# Designing a minibinder against a mitochondrial benzoquinol methylase

An arginine stands on an exposed strand of mitochondrial 2-methoxy-6-polyprenyl-1,4-benzoquinol methylase, offering a charged tip for hydrogen bonds and a long stem to pack against. That strand, with a neighboring helix and loops, is the site for a 92-residue minibinder. All structures and outcomes here are computed, and none has been measured.

Target sequence, possibly a single domain: MSRRQFRADDPERRTWQDPEEIFGMIGLGPGMVFGDMGCGDGYFALPAARKVGNRRRVYAVDIDADAIARLCQQAEREGLKNIVARSGEAEIAVPCEGCADLVFFGITLHDFCDPGQVIRNARITLKPSGHLADLDWMDQPMEFGPPLQKRFSIEKARRMIESGGFGILSVRDAGPYHYLILGGRS

Starting binder: SEEEELNKAFNELVEMLFEIVDEINEEYEGKVEIDGVIIRNDEPGLYRIALITTKGHKLKIEVEFSLDNADEVREELEEKIREFAEEHEDED

Modelled complex:
């Protein structure tokens, strides 16, 4: 049987991946600065902007300029007021230095050409007390998601995160299909 | 490097814009408040900015920015944002 493919605009996505549940797991709340690296058209960035409040910023980076345009258009339509969006490679783009409470990879770390560099850029972006959060596909056979060979094992992701200058704070299941790794600057 | 300069320019524009918005909000306190700032940088050196008041009034600005023209862009942004605030002060 063919595996069901993931689509970012799946209308049922919130039933198995609720941004508010993820935000609770990573500790995102009012007054924080949030970075969404590989943000697409804002599945996490848009609700994050609502959650942190208009006096704080959500930085959003994606290589797809059309996705960035759609993200910004949707933010305007929803009255979301605190988005700084940039099209570019996450290996190159550093949203700020030492400004973010959280930097988030929402089902994207496995897709970057140089994930190690993206993790090092996240470290530059984060406050000393800040955290990295990596949400990605479990590395076991599943009826849904990318082919197994395109995924990162938890152990591979942990090693890359540690090599980027983070200590692992937790590794948890995030819904039926994903893991969530939380790392602190070391 | 050229990448470091692009990051620096991006960061400088973002901080400059928020500084200007904070100054205007303080100057026009009780009359108008800009509580929405959306910045889109999807072409090198080109920034599309949307400023939104608490009453839903919007100002859209498109600027080319580099470290070489920062003073000129600051003046342009200050002028446009101040005019926007004055245009909408005391509106409901």
């Amino acid at each position: 049987m063919s595996r069901r493919q993931f689509r970012a605009d799946d209308p049922e996505r919130r039933t198995w991946q609720d941004p508010e549940e993820i935000f609770g797991m990573i500790g995102l709340g009012p007054g924080m600065v949030f970075g969404d690296m590989g943000c697409g058209d804002g599945y996490f960035a848009l609700p994050a902007a609502r959650k942190v409040g208009n006096r704080r910023r959500v930085y959003a980076v994606d290589i797809d300029a059309d996705a960035i345009a759609r993200l910004c258009q949707q933010a305007e339509r929803e009255g979301l007021k605190n988005i700084v969006a940039r099209s570019g490679e996450a290996e190159i783009a550093v949203p700020c230095e030492g400004c973010a409470d959280l930097v988030f990879f929402g089902i994207t770390l496995h897709d970057f050409c140089d994930p190690g560099q993206v993790i090092r850029n996240a470290r530059i972006t984060l406050k000393p007390s800040g955290h990295l959060a990596d949400l990605d596909w479990m590395d076991q056979p599943m009826e849904f998601g990318p082919p197994l060979q395109k995924r990162f094992s938890i152990e591979k992701a942990r090693r890359m995160i540690e090599s980027g200058g983070f200590g692992i704070l937790s590794v948890r299941d995030a819904g039926p299909y994903h893991y969530l790794i939380l790392g602190g600057r070391s | 490097s050229e990448e470091e300069e692009l990051n620096k320019a991006f960061n400088e524009l973002v901080e400059m814009l928020f500084e200007i918005v904070d100054e205007i909000n303080e100057e026009y306190e009780g009359k108008v408040e800009i509580d929405g700032v959306i910045i889109r940088n999807d072409e090198p050196g080109l920034y599309r900015i949307a400023l939104i008041t608490t009453k839903g009034h919007k100002l859209k600005i498109e600027v080319e920015f580099s470290l070489d023209n920062a003073d000129e862009v600051r003046e342009e942004l200050e002028e446009k944002i101040r005019e926007f605030a004055e245009e909408h002060e005391d509106e409901d």

The binder's first strand pairs with the target's, backbone to backbone, from target Lys81 to Ser87. Its first helix lies over target Val84 and the arginine, Arg86, which takes a hydrogen bond from binder Asn7. Each design is compared with the parent, the best design so far.

## E15S and I39M

For E15S with I39M, the predicted outcome is a loss of affinity. Serine on the binder's helix gives up the salt bridge Glu15 makes with target Arg57. Binder Met39, like isoleucine, pairs with the backbone of target Ile83 and Ala85 and rests on Val84. The missing bridge is the visible cost, though methionine's flexibility may also contribute.

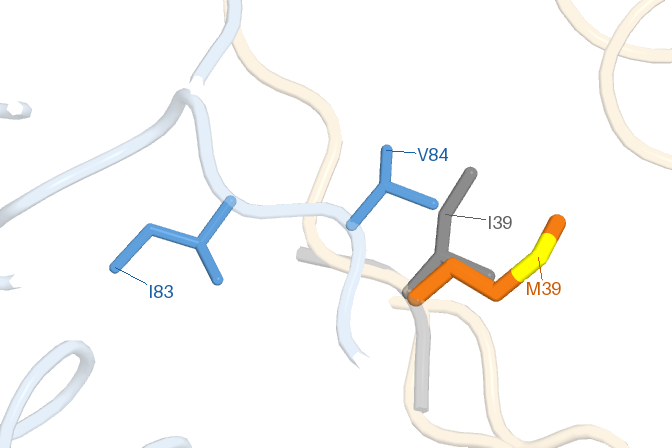
I39M beside target Ile83 and Val84, with the old side chain gray, the new one orange and the target's residues blue. Throughout, dashed lines are the polar contacts of just the one model drawn; the description keeps to bonds found in a majority of the models.

## V14N, D35E and I38V

Together, V14N, D35E and I38V are predicted to be strongly unfavorable. No reliable pose emerges, so only the parent's contacts can guide us. There, binder Val14 grazes target Arg57, Tyr59 and Val84, Asp35 forms a salt bridge with target Lys81, and Ile38 lies against target Cys72 and Glu76. Added polarity, a displaced charge or thinner packing could each be responsible.

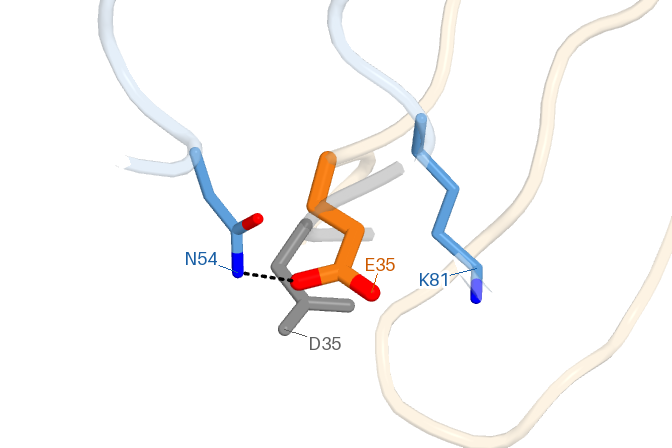
D35E with target Asn54 and Lys81.

## I39H

With I39H, the complex is predicted to form far less readily, and its pose is uncertain. Binder Ile39 sits in the middle of the strand pairing, against target Val84. Isoleucine is hydrophobic and favors strands, so I infer that a polar ring fits this spot poorly and unsettles the pairing.

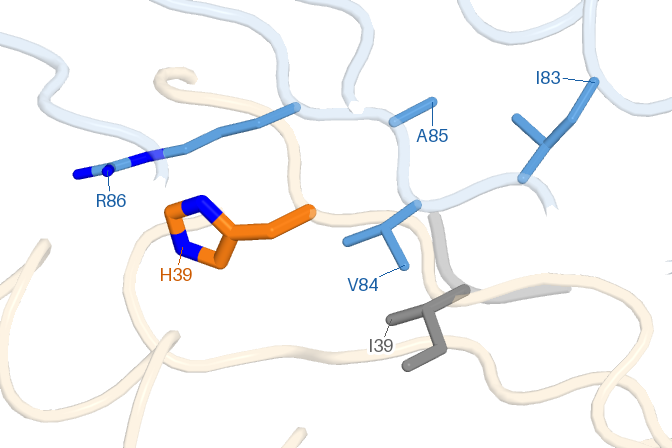
I39H laid onto the parent's pose, with target Ile83, Val84, Ala85 and Arg86.

## G36L and K60H

No effect on affinity is expected from G36L with K60H. Binder Gly36 only brushes target Lys81, whereas leucine covers Gly79, Leu80 and Lys81, though binder Val37 loses its backbone bond to Lys81. On the binder's third strand, His60 trades a salt bridge with target Glu76 for a hydrogen bond and packing, and binder Lys58 takes over the bridge. These changes may simply cancel.

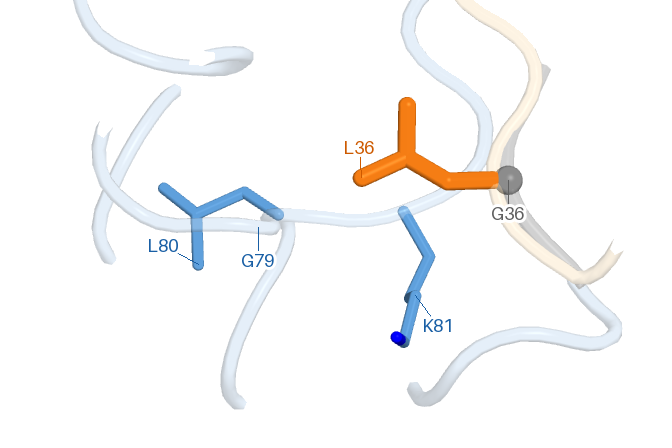
G36L beside target Gly79, Leu80 and Lys81.

## F10L

For F10L, the prediction is essentially unchanged affinity. Binder Phe10 spans target Val84, Arg86 and Pro95. Leucine gives up Pro95, while binder Val14 settles against target Arg57. A smaller hydrophobic side chain apparently serves as well as the ring.

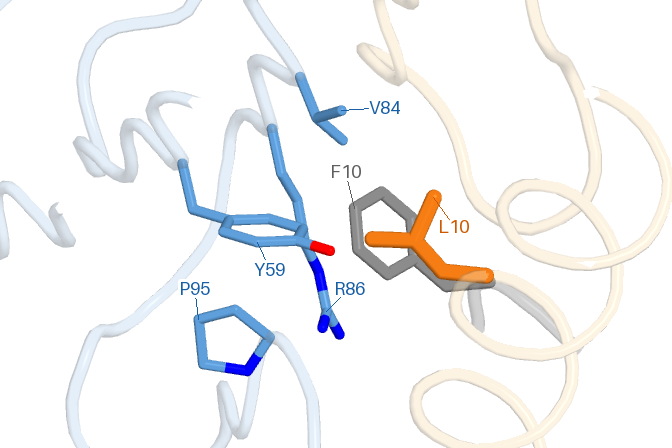
F10L among target Tyr59, Val84, Arg86 and Pro95.

## V14Y and I39Y

The pair V14Y and I39Y is computed to be highly unfavorable. The model cannot place this binder with confidence. In the parent, both binder positions face target Val84, so two large rings plausibly overcrowd the space between the binder's helix and strand. That agrees with the histidine result at 39, although neither tyrosine is tested alone.

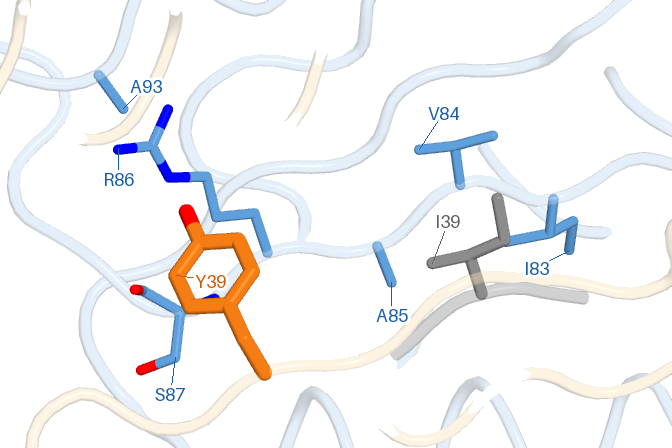
I39Y laid onto the parent's pose, with the target strand from Ile83 to Ser87 and Ala93.

## I52M and K60R

Upon I52M and K60R, the modelled complex forms more readily, and this design becomes the parent. Ile52, on the binder's second strand, has no lasting contact, but the longer methionine reaches target Lys81. Binder Arg60 keeps the salt bridge to target Glu76. Binder Ile38 also gains packing on target Ile83, and binder Asp42 on target Ala65. A snugger fit may explain the gain, but the credit cannot be divided.

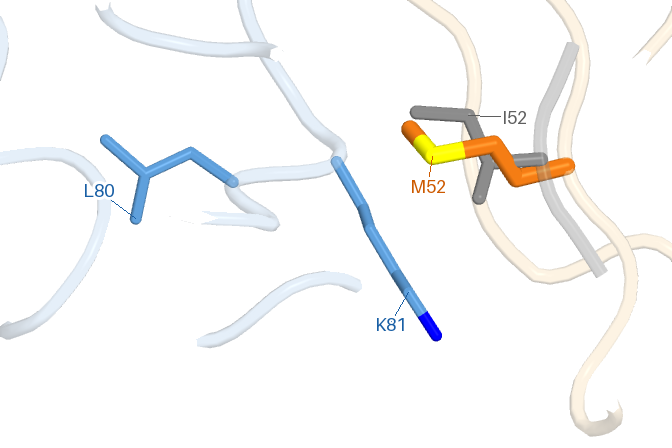
I52M near target Leu80 and Lys81.

## D35E, D42N and M52K

The expected effect of D35E, D42N and M52K on affinity is severely detrimental. Binder Glu35 keeps the bridge to target Lys81 but loses aspartate's hydrogen bond to target Asn54. Binder Asn42 loosens from target Ala65. Binder Lys52 leaves target Lys81, perhaps repelled by its like charge, and only skims Gly79. The packing of binder Ile38 on target Ile83 also disappears, so the damage may be cumulative.

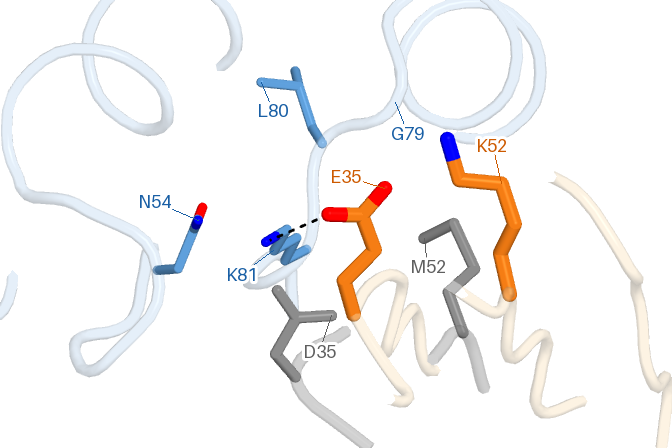
D35E and M52K with target Asn54, Gly79, Leu80 and Lys81.

## E3P

For E3P, the predicted outcome is a gain of affinity, and the edit is carried forward. Binder Glu3 leans on target Ile92, while proline hardly reaches it, so the contacts do not explain the gain. Proline often suits the first turn of a helix and may steady this one.

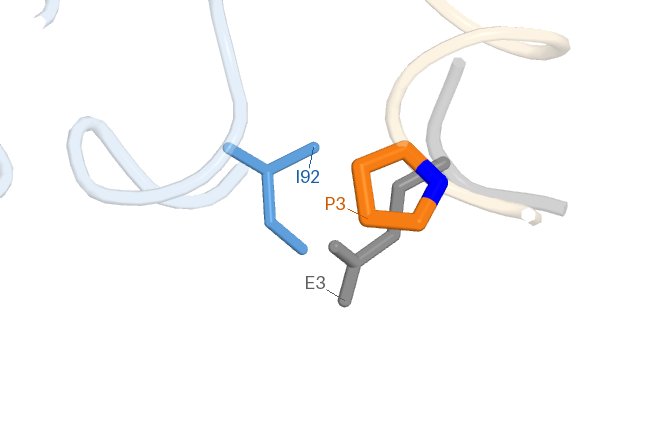
E3P next to target Ile92.

## D35P, N41E and R60H

Against this target, D35P, N41E and R60H are jointly predicted to be unfavorable. Binder Glu41 preserves the strand pairing and adds a salt bridge to target Arg86. However, binder Pro35 forfeits both the hydrogen bond to target Asn54 and the bridge to Lys81, and binder His60 replaces its bridge to target Glu76 with a hydrogen bond and packing. Since histidine at 60 was tolerated earlier, I suspect position 35, without proof.

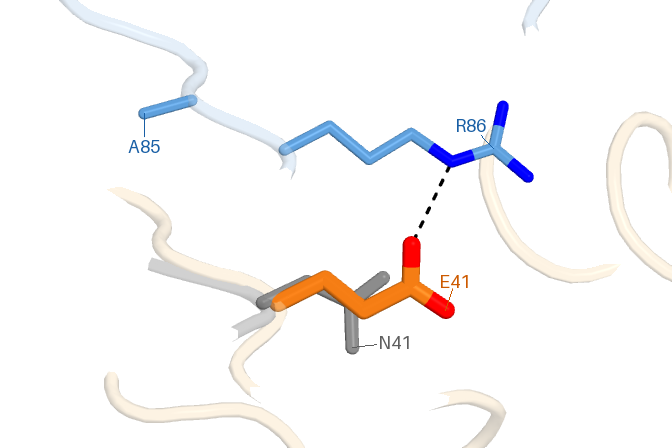
N41E beside target Ala85 and Arg86.

## E33R and R60N

With E33R and R60N, the complex is predicted to form about as readily as before. Glu33, in a binder loop, only grazes target Arg55, and arginine makes no stable contact. Binder Asn60 loses touch with target Glu76 altogether. That salt bridge therefore looks dispensable, perhaps because water competes well for both charges.

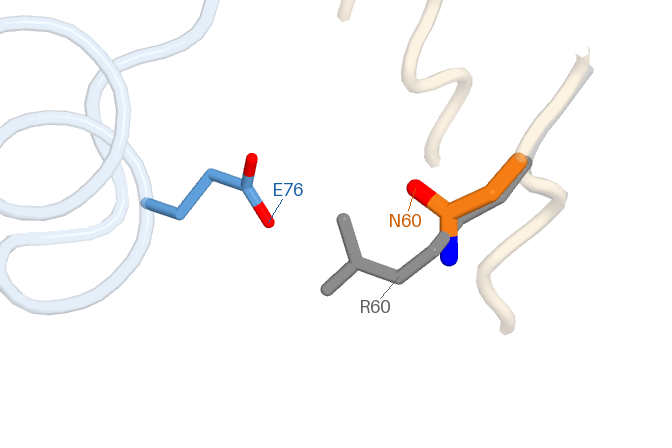
R60N with target Glu76.

## I38Y

The computed effect of I38Y on affinity is detrimental. Binder Ile38 fits against Cys72, Ala75 and Glu76 on the target helix. Tyrosine leaves Cys72 and reaches toward the loop, hydrogen bonding to the backbone of target Ala75 and Leu80. Meanwhile target Lys81 loses its backbone bond to binder Val37 and its packing with binder Met52. The new bonds apparently do not make up for the compact fit of isoleucine.

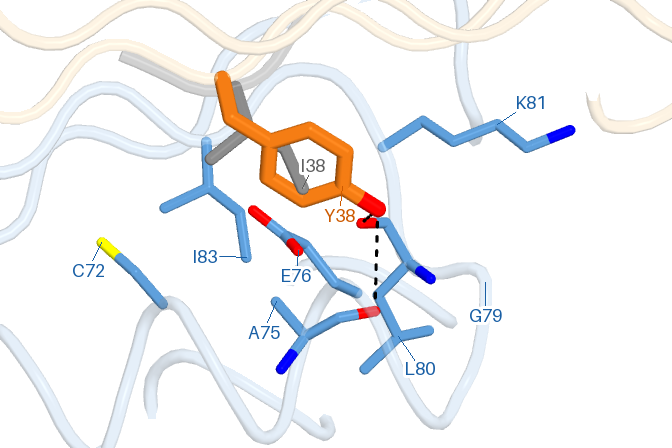
I38Y among target Cys72, Ala75, Glu76, Leu80 and Lys81.

## F10L and F18H

For F10L with F18H, the model predicts a loss of affinity. In this parent, binder Phe10 covers target Tyr59, Val84, Arg86 and Pro95, and leucine retains only Val84. Binder His18 still lies on target Arg57, as phenylalanine does, but is more polar. F10L alone was neutral in an earlier parent, which points toward F18H or toward thinning both hydrophobic contacts at once.

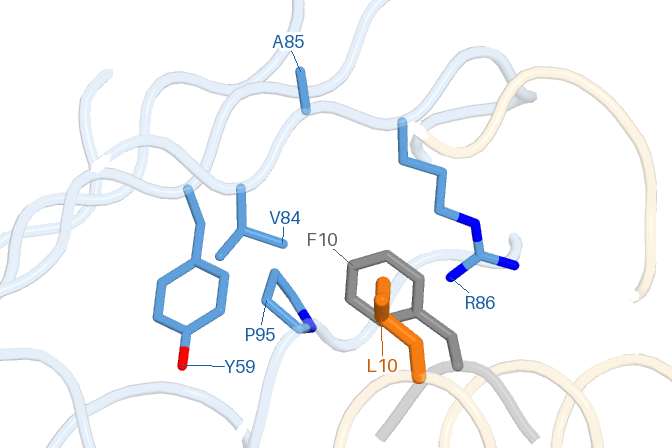
F10L with target Tyr59, Val84, Arg86 and Pro95.

## G36S, R40E and D42P

The combination of G36S, R40E and D42P is predicted to be favorable, and it becomes the parent. Binder Ser36 adds a hydrogen bond to the backbone of target Leu80. Binder Glu40 rests on target Ala69 and Cys72 just as arginine does, suggesting that the stem matters more there than the charge. Binder Pro42 makes only glancing contact with target Ala65 and Ser87, but may stiffen its loop.

Nearby, binder Val37 shifts its backbone bond from target Lys81 to Asn82, binder Met52 leaves Lys81, and binder Phe18 gains packing on target Asn82 and Val84. No edit is isolated, so the gain belongs to the set.

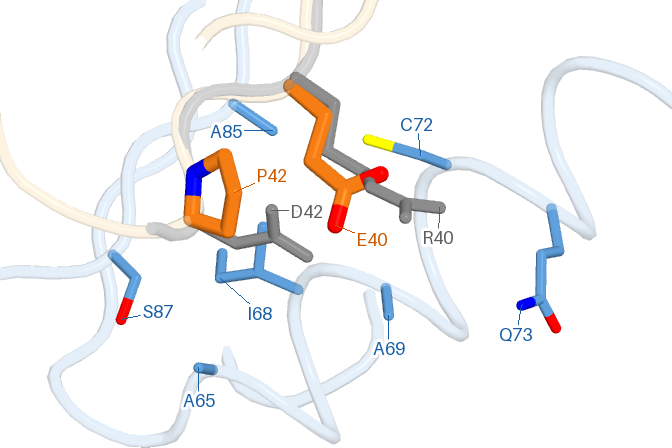
R40E and D42P near target Ala65, Ala69, Cys72 and Ser87.

## F10V

Upon F10V, the modelled complex forms about as readily as the parent's. Binder Val10 keeps target Arg86 but gives up Tyr59, Val84 and Pro95, and binder Phe18 also slips off Val84. As with leucine, the ring's wider coverage seems to count for little.

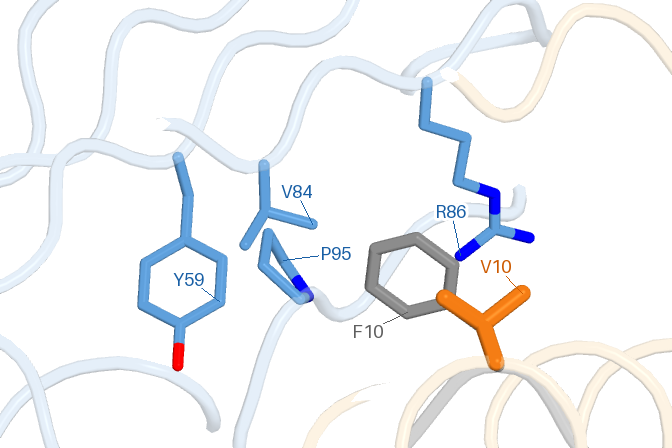
F10V among target Tyr59, Val84, Arg86 and Pro95.

## N41Q

No appreciable effect on affinity is expected from N41Q. Binder Gln41 keeps the backbone bonds to target Ala85 and Ser87 and the packing on Arg86, and adds a hydrogen bond to that arginine. The extra bond may only offset the cost of ordering a longer side chain.

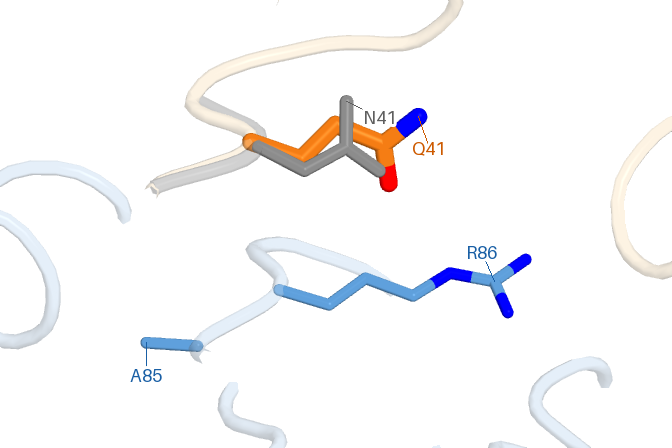
N41Q beside target Ala85 and Arg86.

## V14I

For V14I, the predicted outcome is no real change in affinity. Either side chain at binder position 14 sits on target Val84, while binder Phe18 loses its contact there. There seems to be room for an extra carbon, but no reward for it.

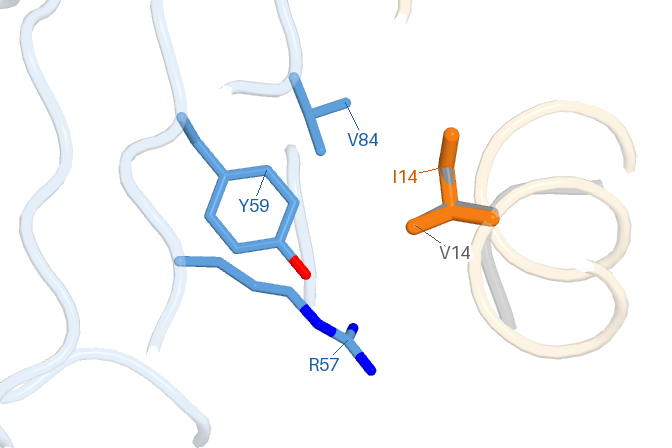
V14I with target Arg57, Tyr59 and Val84.

## The resulting binder

The best design overall carries E3P, G36S, R40E, D42P, I52M and K60R. It is predicted to bind far better than the starting binder, and its interface is modelled with confidence.

Final binder: SEPEELNKAFNELVEMLFEIVDEINEEYEGKVEIDSVIIENPEPGLYRIALMTTKGHKLRIEVEFSLDNADEVREELEEKIREFAEEHEDED

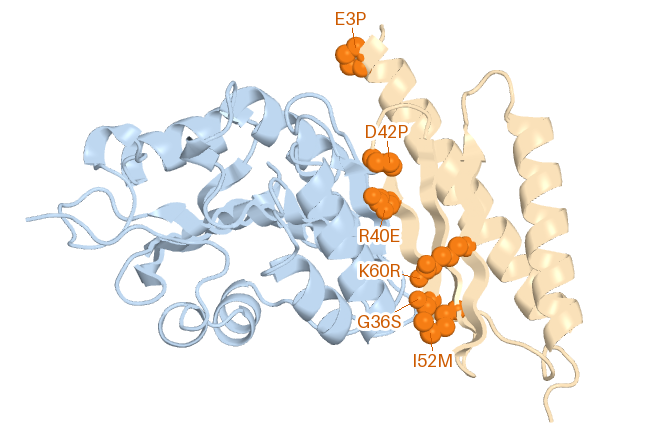
The whole final complex, with the target pale blue, the binder pale orange and the side chains that differ from the start as orange spheres.

## What this target wants

The predictions favor a binder strand that pairs with the target's from Asn82 to Ser87, through binder positions 37, 39 and 41. They favor compact, branched hydrophobic side chains along it: Ile39 on target Val84, and Ile38 against target Cys72, Ala75 and Glu76. Rings at either position are best avoided.

On the binder's helix, the favored pattern is Phe18 and a small aliphatic residue at 14 over target Val84, with a hydrophobic residue at 10, whose size is flexible. Asn7 bonds to target Arg86 and the backbone of Ile92 and Val94, but is never varied.

At the edges, the predictions favor keeping binder Glu15 opposite target Arg57 and binder Asp35 opposite target Lys81, and avoiding lysine at 52, though all of this rests on combined edits. Proline at 3 is favored on its own, Ser36, Glu40 and Pro42 as a set, and Met52 with Arg60 as a pair. The salt bridge to target Glu76 appears optional, and extra polar bonds to target Arg86 bring no evident predicted gain.